A binder for this site on 2-phospho-L-lactate guanylyltransferase, from candidate division NC10, faces a mixed surface. Strands, helices and loops place nonpolar side chains among charged ones, and any polar group that the binder covers needs a replacement for the water it loses. All structures and binding changes described here are computed, not observed.

Target sequence: MIVALIPVKALARGKQRLQSLLSAEERHLLSKTMLEDVLSVLTTVPLFDRTFVITSDSEAAALARQYGAGVIKEARQVRQSLSVEAAAAICRQMGAEAMLMLPLDVPQVTPGDLSRIVEKGTASPGIVLVPSRDRLGTNALLARPPDTIPFRFGYDSFRAHQREAEARNLPCEVCELSNLALDIDEIEDLHAFLERPGRTRSHELLHRLGIERRLDVRQGA

Starting minibinder, 66 residues: MSLKVFFSTKIESKGDKDGSSLIYIYLTVELNEKGERIIIAYIIEKDKKTDEFIAEEYEIEDFLKQ

A model of the two together, with the target as the first chain:
């Protein structure tokens, strides 16, 4: 049994680095739309027996249920690493062989990307890491079993997760995937996202909002 | 260094004649803002009527000062 996990922070408070370009309402809608993109892929690809959202946000929980994902409802928002470790413990007790952690910030994820991660992650115990494009972040993590390492999300997490695997003499594969390397956090990420061909809900939203025009005025003026 | 301890246990519910509840308890040692070690207890219960889990976090600061 392989389980997918999406840790979700409060949707209305996300994407603060986009505040000069997007209103609070627009940032909220973008976070929600990106979650829909990720949920739709994770719940339909034939790789995962279960998909969970772990969140304190009732809107995110409702969205997870709409897509047929399970919910781990938190009483309050905690650090992401604690959320992911608690979810890993639950998955392990359910009998999961592996857990794939994937944030909502990677709306371009494809079934092919996920297949490549799972195919690369055959060692048990072992992990697979997908770095962010600047290689400071971890944009996906497959752990076999789910609780194989402590999780170190945050600044420089890619190296932190490598060090946890090294300290335990665990196989640590790196899977470089361009769709997952781009997480949407800063205005430059929106530039990169809109330059890529795509038909995600997030692409459609940003086109409808005229974000390309806003980016051109900001950069080209 | 981070020390992680987790386990699960089965607790019989006195308010429900038809069963016991499965409780997951995840314990970890963290540093607070003062640099002191504290225990975080993440207590997770599976809802009997749904396929959902409910998690609640507790902080046990004074335990480690002994």

Each candidate is made from, and compared with, the best design so far, called the parent.

## Candidate 1: F6P

Modeling suggests that, upon F6P, the binder gains affinity. The loop phenylalanine rests against target A89 and D147, whereas proline makes no lasting contact. Binder Y26 now reaches target A86 and A89, so the benefit may be indirect. F6P is carried forward.

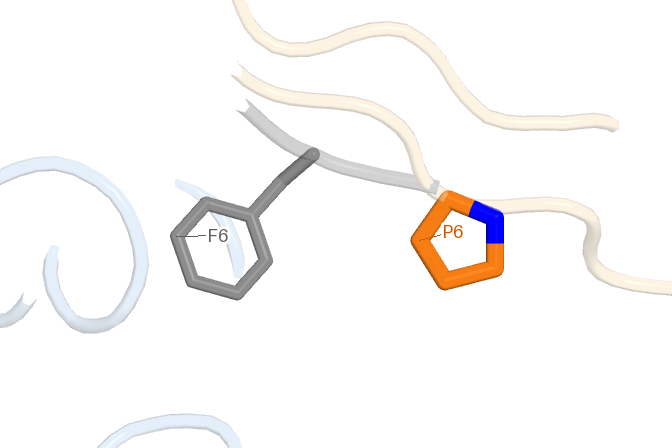
F6P, with the old binder laid onto the new pose; close-ups show old side chains gray, new ones orange and target residues, when near enough, blue. Throughout, dashed lines are the polar contacts of just the one model drawn; some don't hold up in repeat predictions, and the text doesn't count them.

## Candidate 2: F53E

F53E seems to hurt predicted binding. On binder strand 4, F53 lies against target F52 and I72, and its backbone hydrogen-bonds to that of target V71 and K73. Glutamate keeps none of this and the binder shifts position, probably because a charge suits this nonpolar patch poorly. The parent stays.

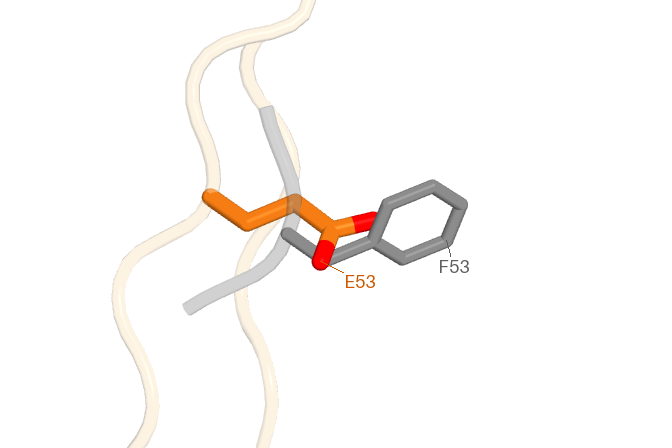
F53E, with the old binder laid onto the new pose.

## Candidate 3: S2W, K4W, F53I

Following S2W, K4W and F53I, the modeled complex is far less stable. Neither loop position has a lasting target contact in the parent, which makes the lost F53 ring a plausible cause. However, the variant cannot be placed reliably, and the tryptophans may contribute. It is set aside.

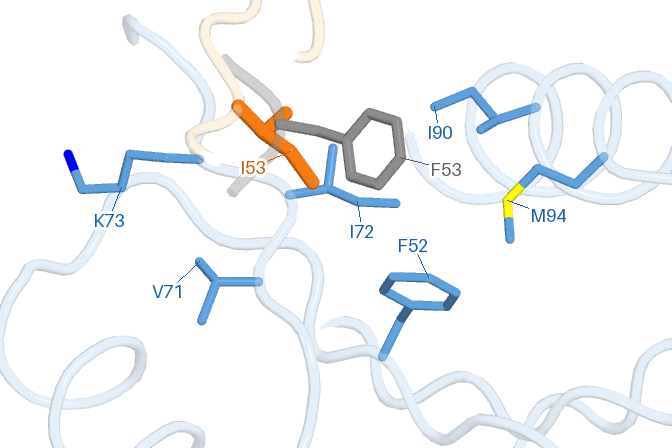
F53I laid onto the parent's pose, near target F52, I72, I90 and M94.

## Candidate 4: S8K, Y24W, Y26I

With S8K, Y24W and Y26I, the predicted interaction loses strength against the parent. The loop lysine drops serine's hydrogen bond to target Q93. On strand 2, W24 keeps target Q93 but loses I90 and M94, while binder I26 gives up target A89 and the hydrogen bond to E85. Any of these losses could matter, and the parent stays.

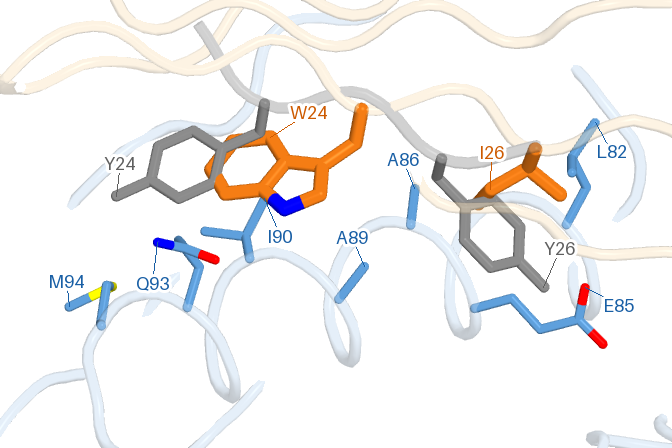
Y26I and Y24W, with target E85, A86, A89, I90, Q93 and M94.

## Candidate 5: F53A, E57P

Modeling suggests that F53A with E57P costs the binder much of its affinity. No dependable arrangement emerges. Alanine removes the ring that meets target F52 and I72, while proline replaces a residue whose backbone bonds to target R76. Either could unsettle strand 4, and neither is kept.

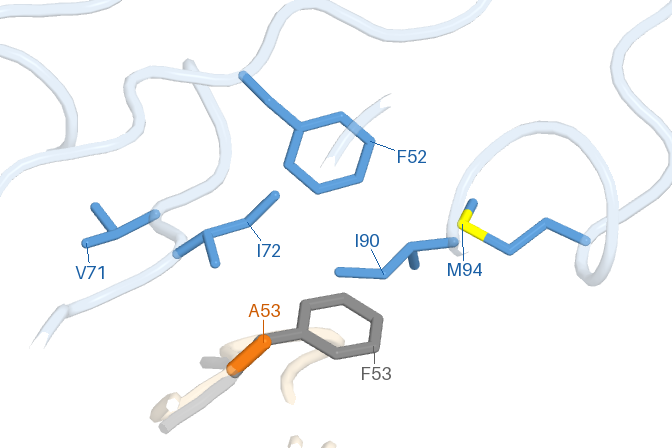
F53A laid onto the parent's pose, near target F52, I72, I90 and M94.

## Candidate 6: Y26P

Y26P appears to hurt predicted binding severely. The tyrosine hydrogen-bonds to target E85 and covers A86 and A89; the variant has no reliable placement. Proline lacks both the ring and a backbone NH, so it may disrupt strand 2 itself. The parent stays.

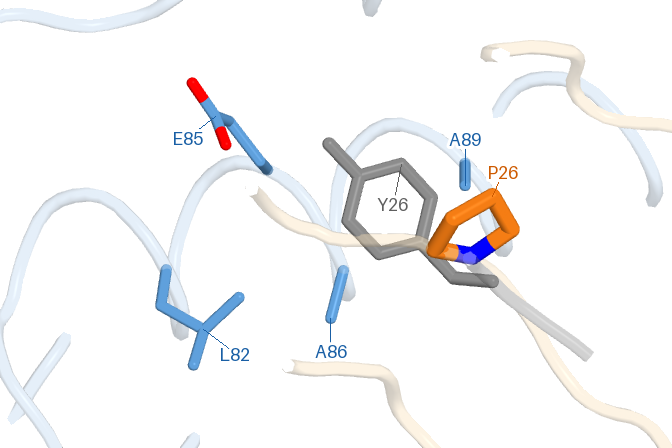
Y26P laid onto the parent's pose, near target L82, E85, A86 and A89.

## Candidate 7: E45L, E57Y

Following E45L and E57Y, the computed complex is more stable. Position 45, on strand 3, has no lasting target contact either way. Y57 keeps glutamate's contacts with target R76 and V78, extends over L82 and A86, and hydrogen-bonds to E74. Meanwhile, binder Y42 replaces Y26 in bonding to target E85.

Tyrosine offers a ring to nonpolar neighbors and a hydroxyl to an acid, making it the likelier contributor, although it is not tested alone. Both substitutions are carried forward.

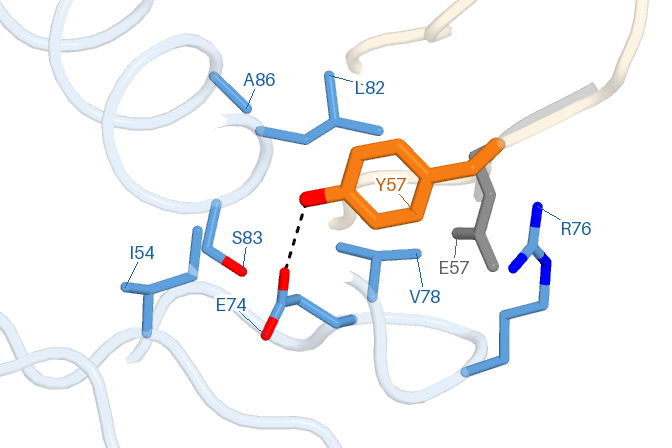
E57Y, with target E74, R76, V78, L82 and A86.

## Candidate 8: Y24S, A55V, I60Y

With Y24S, A55V and I60Y, the predicted interaction gains strength over the parent. On strand 4, V55 preserves the backbone bonds to target K73 and A75, and its larger side chain reaches target A86. S24 largely relinquishes target Q93, and helix position 60 stays out of contact. Added packing by valine may explain the gain, but it is not isolated. All three are carried forward.

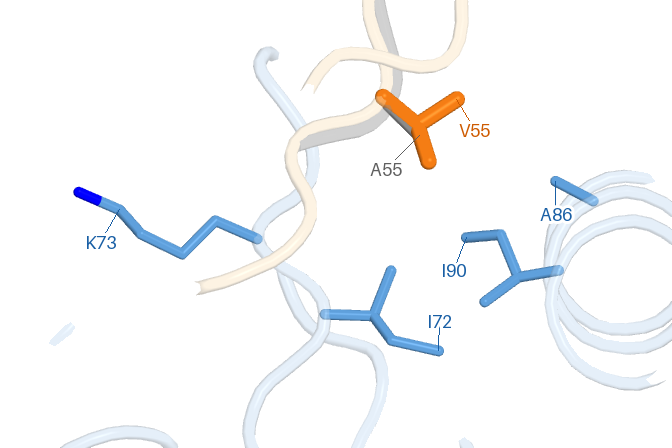
A55V, with target I72, K73, A86 and I90.

## Candidate 9: Y26H, I54V, E56I

Modeling suggests that, upon Y26H, I54V and E56I, the binder retains about the same affinity. Histidine only grazes target A89 and lacks the hydrogen bond that Y26 now makes to target Q93. On strand 4, position 54 still brushes target K73, and position 56 still meets target A75. The parent stays.

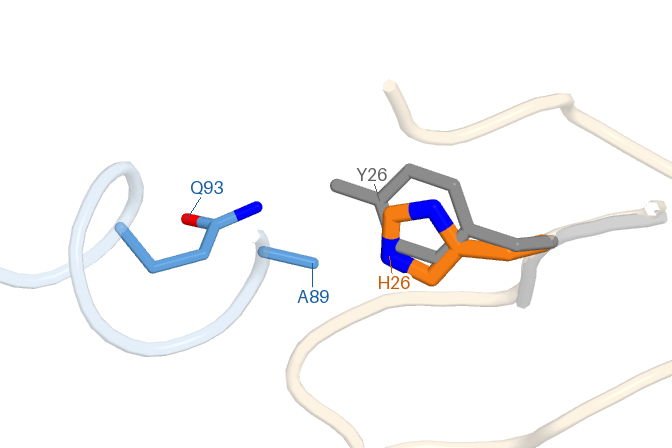
Y26H, with target A89 and Q93.

## Candidate 10: S20L, Y26H, E56I

Together, S20L, Y26H and E56I seem neutral for predicted binding. Position 20, on strand 2, remains out of contact, and the other two behave as before. New interactions, including a salt bridge from binder E30 to target R79, may offset histidine's lighter contact. None of the substitutions is kept.

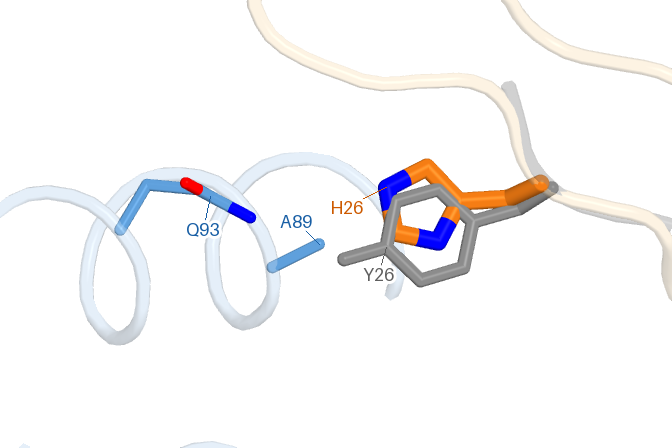
Y26H beside target A89 and Q93.

## Candidate 11: T28K, Y57E, Y58F

Following T28K, Y57E and Y58F, the modeled complex is less stable. On strand 2, K28 trades threonine's hydrogen bond to target E85 for a salt bridge, while position 58 still only skims target R76. E57 loses target L82 and puts a negative charge beside target E74, where tyrosine makes a hydrogen bond. Repulsion is a likely cause, consistent with candidate 7. The parent stays.

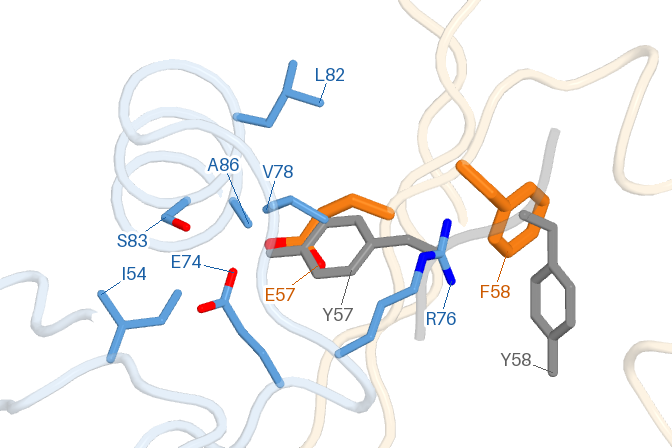
Y57E and Y58F, with target E74, R76, V78 and L82.

## Candidate 12: S21E, K48L

With S21E and K48L, the predicted interaction roughly keeps the parent's strength. Neither the strand 2 position nor the loop position engages the target, before or after, which probably explains the tolerance. The parent stays.

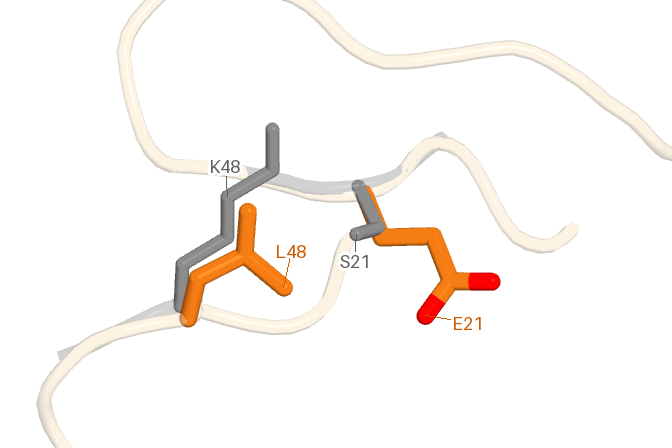
S21E and K48L, with no target residue near enough to draw.

## Candidate 13: I23L, Y26H, I54V

Modeling suggests that I23L, Y26H and I54V leave affinity about unchanged. Positions 23 (strand 2) and 54 remain nonpolar and marginal, beside target Q93 and K73 respectively. Histidine again forfeits the bond to target Q93, suggesting that this bond is dispensable. The parent stays.

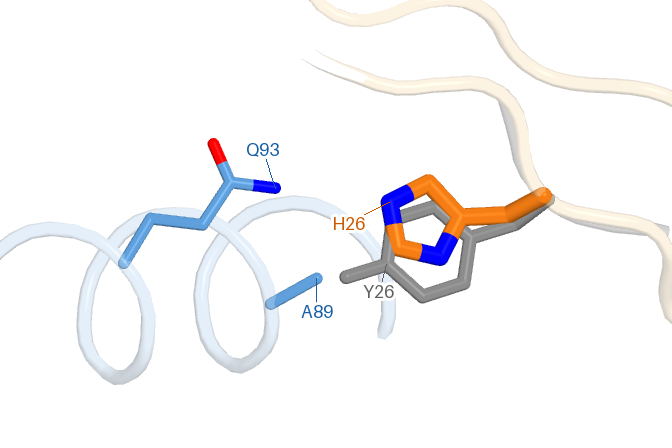
Y26H near target A89 and Q93.

## Candidate 14: S24T, L31N, I40K

S24T, L31N and I40K appear to hurt predicted binding greatly. Yet T24 hydrogen-bonds to target Q93, and K40, on strand 3, forms a salt bridge with target E85. Against this, N31 on strand 2 loses leucine's contact with target R79, and binder T28 lets go of target E85. The new polar pairs may not repay the cost of shedding water, but the contacts do not clearly explain so large a loss. The parent stays.

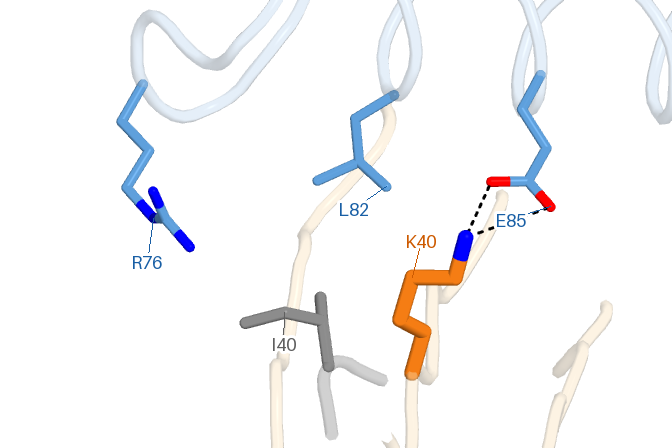
I40K, with target R76, L82 and E85.

## Candidate 15: E30K, F53S, E56L

Following E30K, F53S and E56L, the computed complex is far less stable. The binder sits differently: position 30 on strand 2 leaves target R79 and L82, position 56 leaves target A75, and S53 abandons target F52, I72, I90 and M94. Loss of the ring fits the other results at position 53, though all three substitutions may contribute. None is kept.

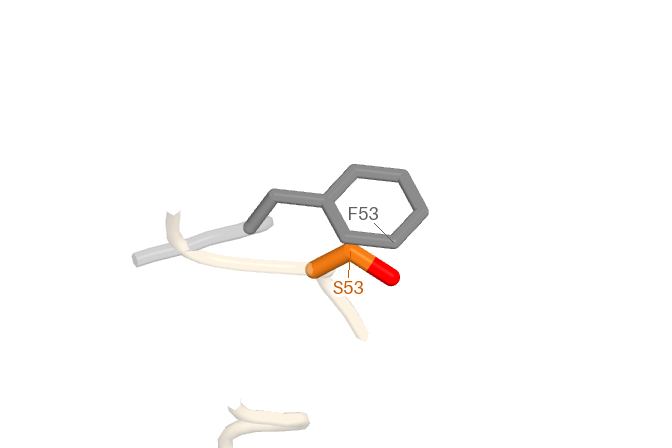
F53S, with the old binder laid onto the new pose.

## What the site asks of a binder

Candidate 8 is the best overall, with far better predicted binding than the start and a confidently modeled interface. It carries F6P, Y24S, E45L, A55V, E57Y and I60Y.

Final sequence: MSLKVPFSTKIESKGDKDGSSLISIYLTVELNEKGERIIIAYIILKDKKTDEFIVEYYEYEDFLKQ

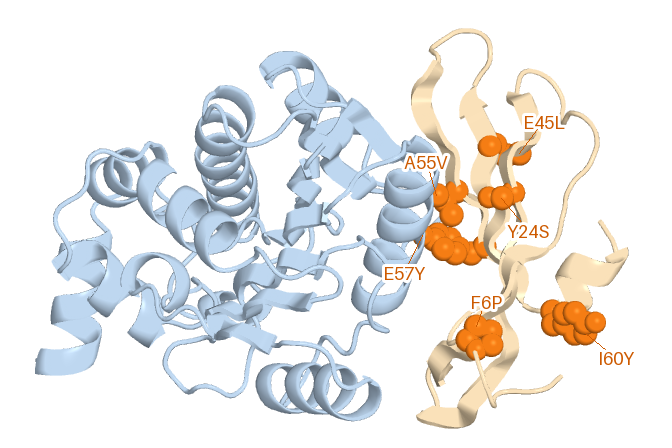
The final complex, with the target pale blue, the binder pale orange and side chains that differ from the start as orange spheres.

The predictions favor a binder strand that pairs with the target backbone at K73 and A75 and presents three side chains: phenylalanine at 53 for the nonpolar patch around target F52 and I72, a compact nonpolar residue at 55 beside target A86, and tyrosine at 57 for target E74, V78 and L82. Alongside, binder I44 covers target A89 and I90, while binder T28 and Y42 hydrogen-bond to target E85. Proline is favored at loop position 6, and position 26 accepts tyrosine or histidine.

The predictions argue against replacing F53, placing an acid at 57 or putting proline in the contacting strands. Lysines that pair with target E85 also warrant caution, since both appear in combinations predicted to bind more weakly.